# Designing a minibinder against a cupin type-2 domain-containing protein

The target is a cupin type-2 domain-containing protein from Actinomycetota.

Target sequence: MSDRWVVGNKADLDAVPMAGAGVEGVVKRVLVSPEQGWDGWVMRLFDLEPGGHTPRHGHDWPHINFVAAGSGVLYLDGEEHPLTPGSYAYVPSGHEHQFRADADAPLSFICIVPESGDY

Starting binder: SEEDIRFTEEFVRAGEKEMDDSIRRFEEAKAAGDPDADDRFKADYLAAQRILYIGKRKLDAGLLSPEEAKNLKRYEKKFKKFAKFVRENVPFQS

Backbone model:
């Protein structure tokens, strides 16, 4: 089994535009995954354009978030929570949520999910 | 077990066929109005992705022969096309 570490930068990673109903202005990058031997989990970075947003939905896996840059709102179970750099969240399985960048600012956040949640 | 997986030409060819079959099954299920079509397609995607993770870890650990490394690269190329199709046809969930 490999015990190699990784230190990298998002500039060197594939930027994948997300598309579909309820998604606007979202780019995904996978930072660390089972590819590096970190089994069970995937650390993703989402970059939202100003006014960009994820779907408003719940799913059957939880995620952990950390805001790296920008500003926006996390909608969670009928409440809106302002997001600034350093904000963090735990969103349990089944809870309705949506990330939204402010109309005039981008939002950049980490999302850690179980491997089964990364598609 | 996953650690016993060998990246032979036959294994990779089977994986490529599974990705093609998955698309065919998805298209048939959608045409039939099957409400489980998206979920089964997602499961197929995750299974294919898991194989790629295993291969890349073995490559990084020096556990693949040169022929297996070549076959893994072939698998990854096919997987990227498959992943693109999945993204275009299954709703994104954050």
């Amino acid at each position: 089994m490999s015990d190699r570490w990784v230190v990298g930068n998002k500039a060197d990673l594939d930027a994948v535009p997300m598309a579909g109903a309820g998604v606007e202005g979202v780019v995904k990058r996978v930072l660390v995954s089972p590819e590096q031997g970190w089994d069970g989990w995937v650390m993703r970075l989402f970059d939202l354009e100003p006014g960009g947003h994820t779907p408003r939905h719940g799913h059957d896996w939880p995620h952990i978030n950390f805001v790296a840059a920008g500003s926006g709102v996390l909608y969670l179970d009928g409440e809106e929570h302002p997001l600034t750099p350093g904000s963090y969240a735990y969103v349990p399985s089944g809870h309705e949520h949506q990330f939204r960048a402010d109309a005039d600012a981008p939002l950049s956040f980490i999302c850690i999910v179980p491997e089964s949640g990364d598609y | 077990s996953e650690e016993d997986i060998r990246f032979t030409e036959e294994f990779v060819r089977a994986g490529e066929k599974e990705m093609d079959d998955s698309i065919r099954r998805f298209e048939e299920a959608k045409a039939a109005g099957d409400p489980d079509a998206d979920d089964r397609f997602k499961a197929d995607y995750l299974a294919a992705q898991r194989i790629l993770y295993i291969g890349k870890r073995k490559l990084d650990a020096g556990l693949l022969s040169p022929e297996e490394a070549k076959n893994l690269k072939r698998y990854e190329k096919k997987f990227k096309k498959f992943a693109k199709f999945v993204r275009e046809n299954v709703p994104f969930q954050s």

All structures and outcomes here are computed predictions, and none has been confirmed by experiment.

## 1. R50L/K56A

R50L/K56A ranks far worse than the starting binder, which remains the parent. Both swaps remove salt bridges from the binder's second helix: R50 pairs with target D39 and E115, and K56 with target E35. The variant cannot be placed reliably, plausibly because this acidic patch has lost positive partners.

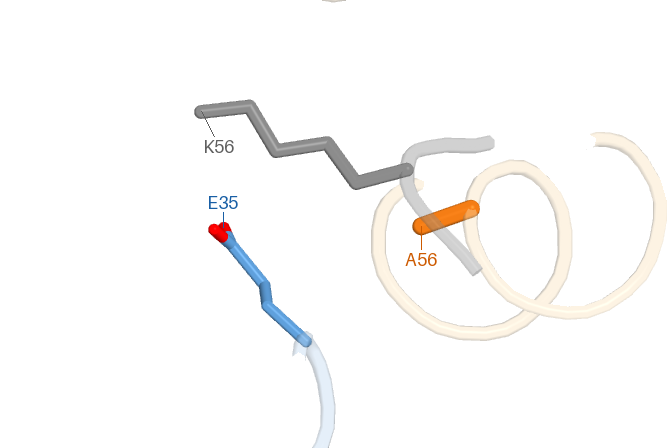
K56A beside target E35, with the old side chain in gray, the new one in orange and target residues in blue. These views use one predicted model apiece and draw its polar contacts as dashes; the text follows the consensus of the predictions, so the two can differ.

## 2. L46F/R57I

With L46F/R57I, the predicted loss is large. In the parent's second helix, L46 rests against target S116, while R57 lies along target P34 and E35 and pairs with D39. One swap adds bulk and the other removes a charge, but with no trustworthy model of the complex, neither can be singled out.

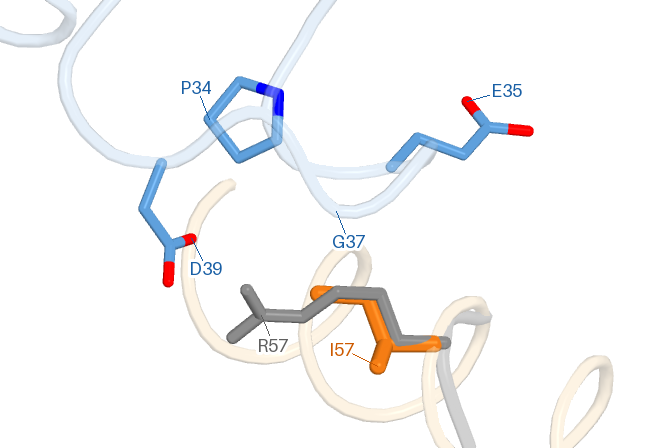
R57I laid onto the parent's pose, near target P34, E35 and D39.

## 3. Q49R/Q93K

Q49R/Q93K is predicted to boost binding and becomes the parent. On the second helix, Q49 only grazes target D118, whereas arginine forms a salt bridge with it and hydrogen-bonds to the target backbone at E115 and D118. In the binder's tail, K93 gives up glutamine's hydrogen bond to target Y119, keeps contact with H57 and W61, and adds H59. Binder K42 also gains a hydrogen bond to the backbone of target S116. Arginine's fit to the acidic surface is an appealing explanation, though both swaps may contribute.

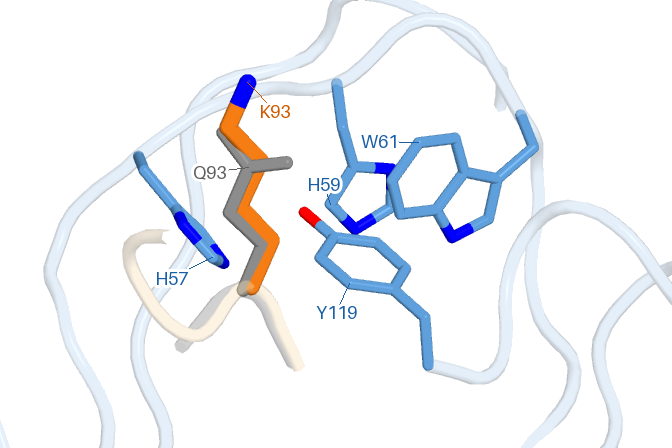
Q93K among target H57, H59, W61 and Y119.

## 4. K42D/R50K

K42D/R50K is expected to be a much weaker binder. Aspartate reverses the charge of binder K42, which lies against target Y119 and donates that hydrogen bond to S116. Lysine keeps R50's charge but lacks the broad guanidinium group suited to bridging target D39 and E115. Either could matter, and the variant's placement is too uncertain to say which.

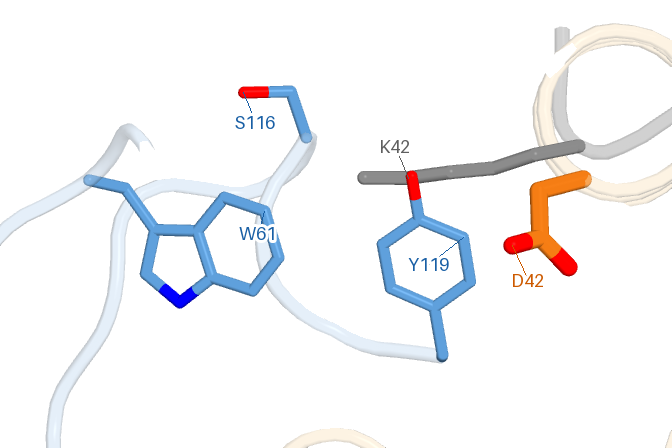
K42D near target W61, S116 and Y119.

## 5. D60K/R87L

D60K/R87L ranks worse. At the far end of the second helix, position 60 trades its contact with target R4 for a salt bridge to E35. On the third helix, R87 rests against target V16, but leucine makes no lasting contact. A new salt bridge is evidently not enough to carry this pair.

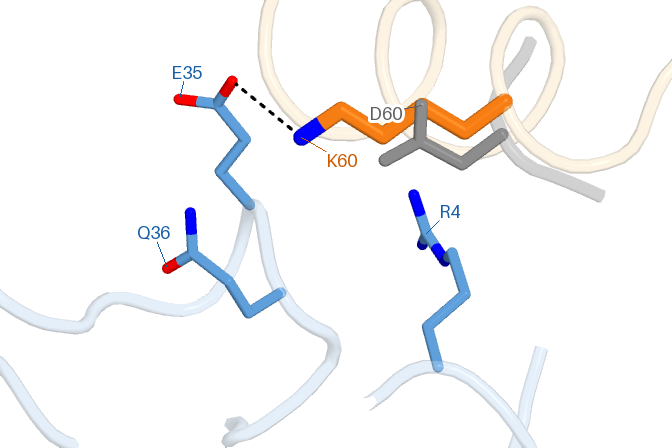
D60K with target R4, E35 and Q36.

## 6. K42M/Y53N

A large predicted loss follows K42M/Y53N, and no dependable binding mode emerges. Methionine cannot donate the hydrogen bond that binder K42 makes to target S116. Asparagine is much smaller than Y53, whose ring spreads from the second helix over target S33, P34, E35 and E115, so lost surface coverage may also contribute.

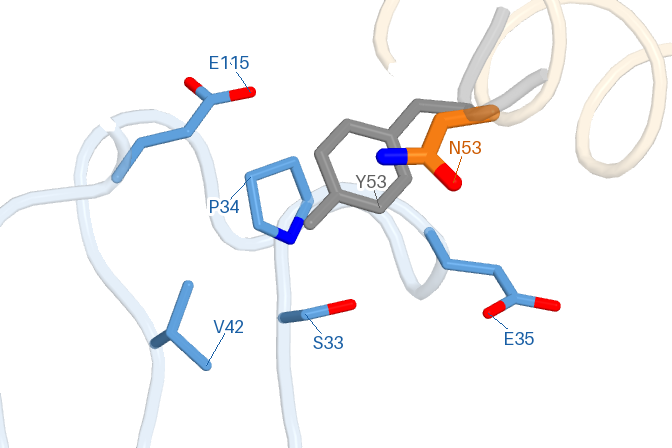
Y53N facing target S33, P34, E35 and E115.

## 7. L46F/R57D

L46F/R57D ranks about level with the parent, which is retained. Binder F46 keeps target S116 and reaches Y119, while binder D57 finds a salt bridge with target R4 in place of arginine's with D39. The contacts from binder K42 to S116 and Y53 to E115 disappear, and binder E76 comes close to the like-charged target E35. These changes may offset one another. In this setting, phenylalanine fits at 46 and arginine is dispensable at 57.

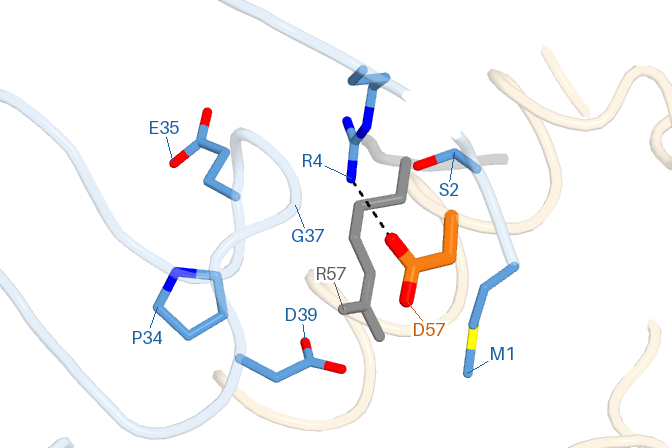
R57D with target R4, P34, E35 and D39.

## 8. R50L/D60L

R50L/D60L is predicted to diminish binding sharply. Binder L50 no longer engages the target, forfeiting the salt bridges to D39 and E115, and L60 leaves target R4 and merely brushes E35. Every design that replaces R50 has fared badly, which suggests that those acids need the arginine, although it is never changed alone.

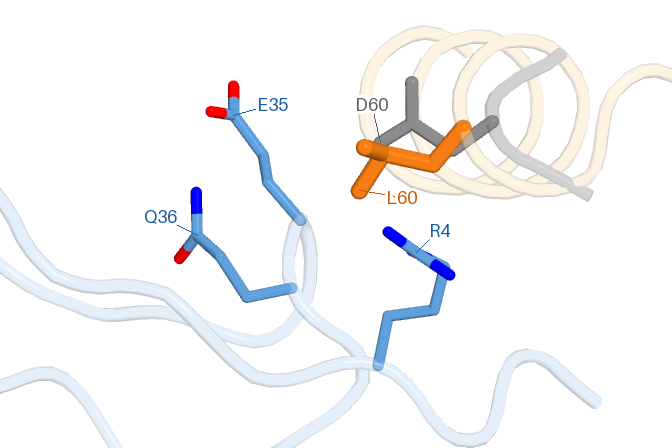
D60L near target R4, E35 and Q36.

## 9. E3R/Y53D

E3R/Y53D ranks far worse. Binder position 3, in the opening loop, stays off the target with either residue. D53 still meets target P34 and E35, but it loses the ring's wider coverage and puts a negative charge near E35 and E115. Repulsion and poorer packing probably outweigh a new hydrogen bond from binder S94 to target H97.

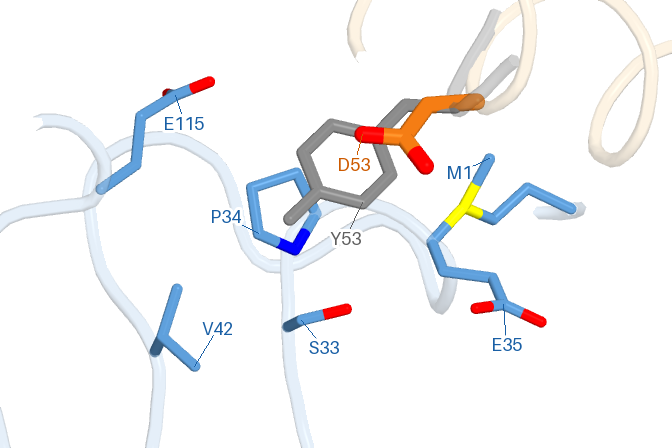
Y53D near target S33, P34, E35 and E115.

## 10. L46F/R49P

For L46F/R49P the predicted loss is large, with no credible placement on the target. Since design 7 accommodates L46F, proline is the likelier cause. It removes R49's salt bridge to target D118 and its hydrogen bonds to the target backbone, and it may also distort the second helix.

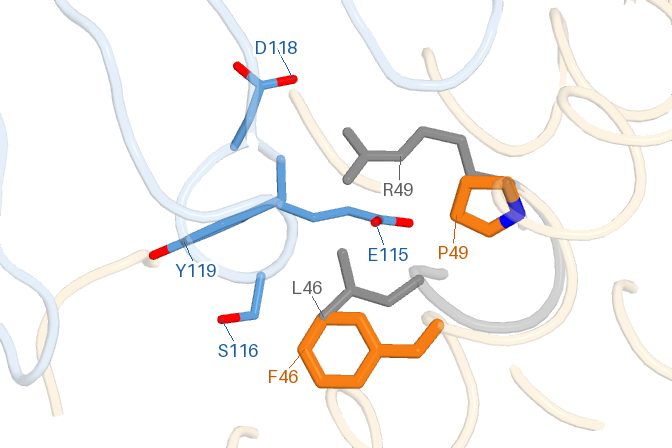
R49P/L46F laid onto the parent's pose, beside target E115, S116, D118 and Y119.

## 11. R49H/P91Y

R49H/P91Y is expected to be a far weaker binder. Histidine is shorter than arginine and mostly neutral, a poor substitute against target E115 and D118. In the binder's tail, P91 makes a backbone hydrogen bond to target Y119, and replacing it may loosen that geometry. The modelled complex is too uncertain to separate these effects.

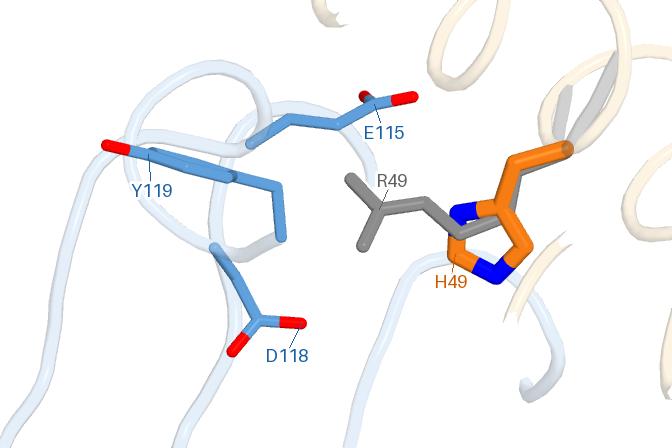
R49H laid onto the parent's pose, near target E115, D118 and Y119.

## 12. L46I/R57W

L46I/R57W brings a predicted loss. Binder I46 still touches target S116, but W57 rests against target S2 with nothing to replace the salt bridge to D39. Binder D60 gains a salt bridge to target R4, while the contacts from K42 to target S116, Y53 to E115 and R87 to V16 drop out. Such scattered changes suggest that the binder sits a little differently.

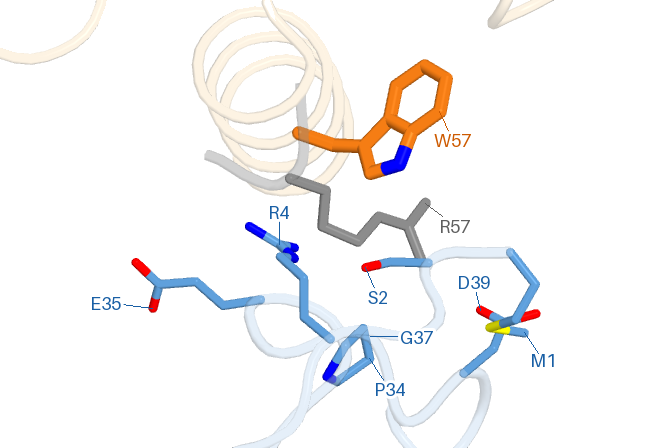
R57W with target S2, R4, P34, E35 and D39.

## 13. A61L/P91I

The pair A61L/P91I ranks worse. Position 61, at the end of the second helix, shifts from target M1 to S2. Binder I91 touches target Y119 but lacks proline's backbone hydrogen bond to it. Binder V90 also loses Y119, and hydrogen bonds from S94 to target H57 and K42 to target S116 go. Proline may help hold the tail in register.

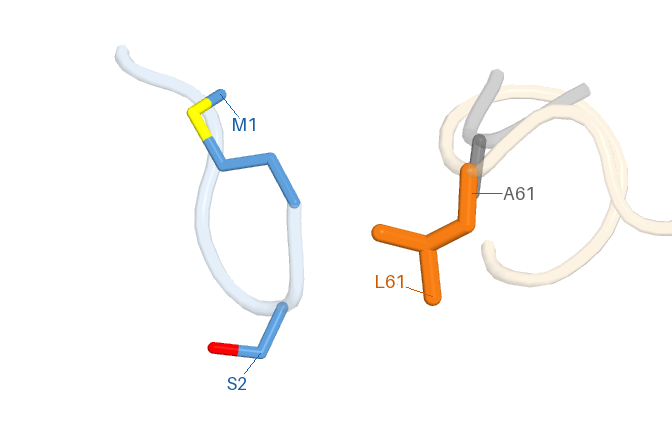
A61L beside target M1 and S2.

## 14. L46M/Y53E

L46M/Y53E is predicted to diminish binding. Binder M46 keeps target S116 and adds Y119, while E53 retains P34 and E35 but brings its charge close to target E115. Binder R50 loses its salt bridge to E115, and K42 its hydrogen bond to S116, although R57 gains one to the backbone of target P34. As with aspartate, an acid at 53 seems mismatched to its surroundings.

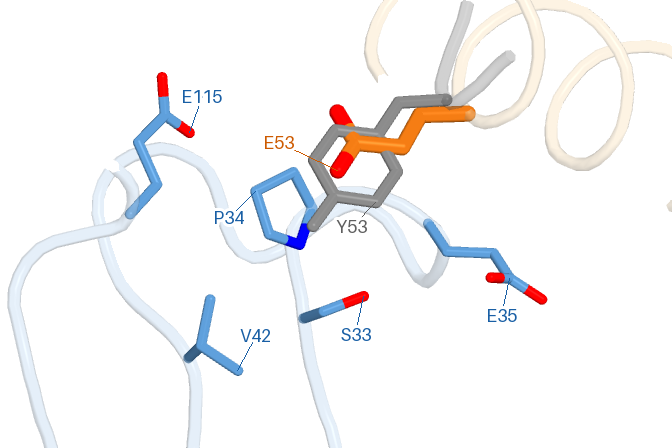
Y53E facing target S33, P34, E35 and E115.

## 15. Y53L/F92Y

Y53L/F92Y ranks far below the parent. Binder L53 covers only target P34 and E35. In the tail, F92 sits among target M18, V23, F46 and P55; tyrosine loses V23, perhaps because its hydroxyl fits this greasy site poorly. Binder R57 gains a hydrogen bond to P34, but R50 loses target D39, K56 its packing against E35, and R87 its contact with V16. If position 53 is responsible, hydrophobicity alone cannot replace its ring.

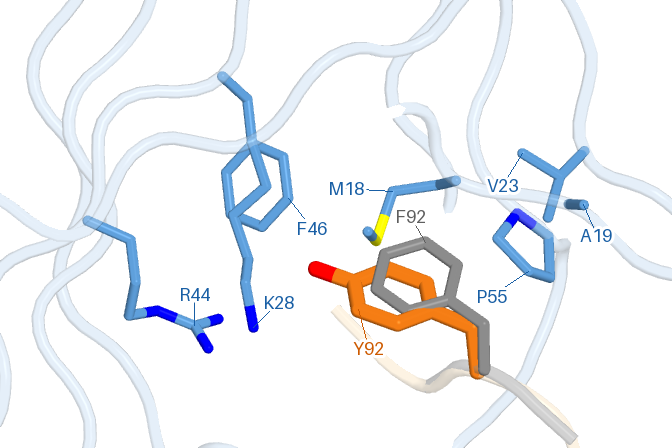
F92Y among target M18, V23, F46 and P55.

## 16. F92M/K93Y

F92M/K93Y is expected to be a weaker binder. Binder M92 keeps only target M18 from the hydrophobic site, while Y93 retains lysine's neighbours and adds target Y119. Binder K42 moves its hydrogen bond from target S116 to Y119, D60 pairs with target R4, and S94 loses a hydrogen bond to target H57. The added contacts apparently fail to make up for a less well seated tail.

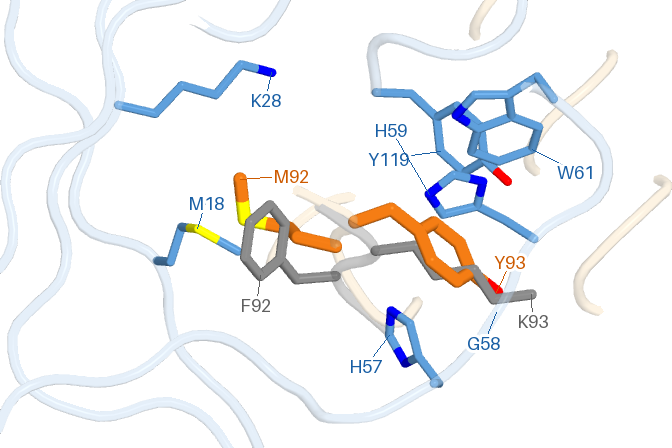
K93Y/F92M with target M18, H57, H59, W61 and Y119.

## 17. D60A/S94L

D60A/S94L delivers a predicted gain and becomes the parent. Binder A60 simply gives up contact with target R4. At the C-terminus, serine lies against target T54 and hydrogen-bonds to H57 and H59. Leucine instead enters a pocket lined by target F46, H63, F99, F109 and C111, while its backbone hydrogen-bonds to R44 and H57. Burying a hydrophobic side chain there is the likeliest explanation, though the swap is not isolated.

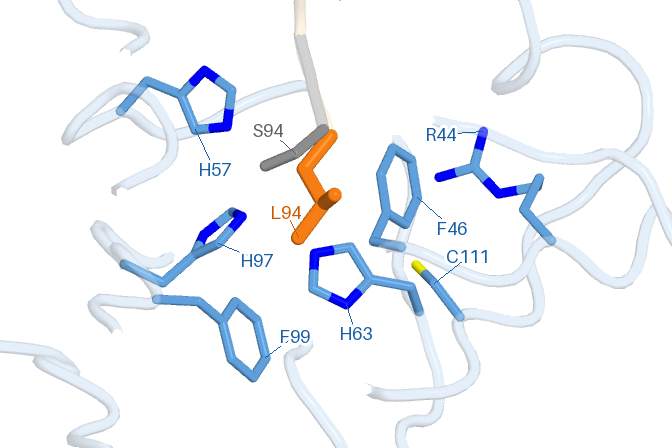
S94L among target R44, F46, H57, H63, F99 and C111.

## 18. A48L/V86N

A48L/V86N ranks better and is carried forward as the parent. Position 48, on the second helix, stays clear of the target before and after. On the third helix, N86 makes a glancing contact with target Y119 that valine lacks, while binder V90 loses Y119. These contacts do not explain the gain, which might arise within the binder's own fold.

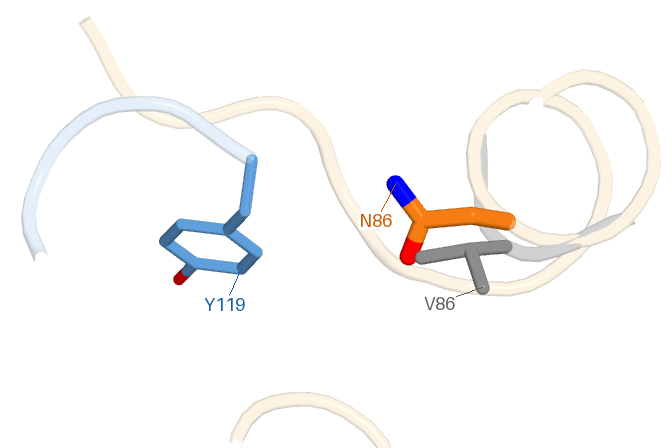
V86N beside target Y119.

## 19. F92M/L94N

F92M/L94N produces a large predicted loss, so the parent stands. This time binder M92 retains all of phenylalanine's neighbours. N94 touches target F46 and T54 and hydrogen-bonds to H57, H59 and H63, but no longer reaches F99, F109 or C111. Polar contacts seem a poor exchange for filling the pocket, although methionine may share the cost.

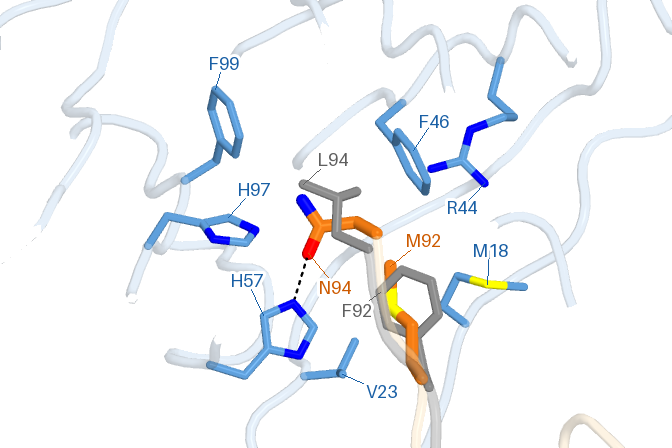
L94N/F92M with target M18, V23, F46, H57 and F99.

## The final design

Design 18 is the best overall, combining Q49R/Q93K, D60A/S94L and A48L/V86N. It ranks far better than the starting binder, and its interface is predicted with confidence.

Final binder: SEEDIRFTEEFVRAGEKEMDDSIRRFEEAKAAGDPDADDRFKADYLALRRILYIGKRKLAAGLLSPEEAKNLKRYEKKFKKFAKFNRENVPFKL

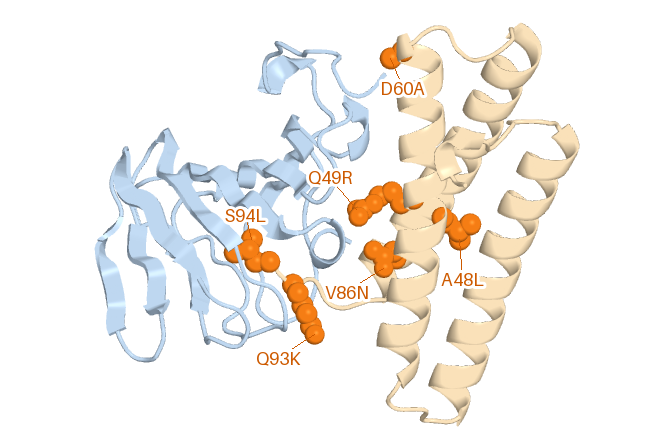
The final complex, with the target in pale blue, the binder in pale orange and side chains that differ from the start as orange spheres.

## What this target wants

The predictions favor a positively charged helix against the target's acidic surface and a hydrophobic tail in its pocket. Because the swaps come in pairs, each preference is an inference.

On the helix, they favor arginine at 49 for target D118 and the nearby backbone, arginine at 50 for target D39 and E115, and tyrosine at 53 to cover target S33, P34, E35 and E115. Binder K42 and K56 flank this core, meeting target S116 and E35 respectively, while Y45 rests against target Y119. Position 46 accepts leucine or phenylalanine, position 57 can pair with either target D39 or R4 depending on its charge, and alanine suffices at 60.

In the tail, they favor proline at 91, phenylalanine at 92 against target M18, V23, F46 and P55, lysine at 93 along target H57, H59 and W61, and leucine at 94 in the pocket around target F99, F109 and C111.

They disfavor replacing the arginines at 49 and 50, putting smaller or acidic residues at 53, exchanging the phenylalanine at 92, and ending the chain with a small polar side chain.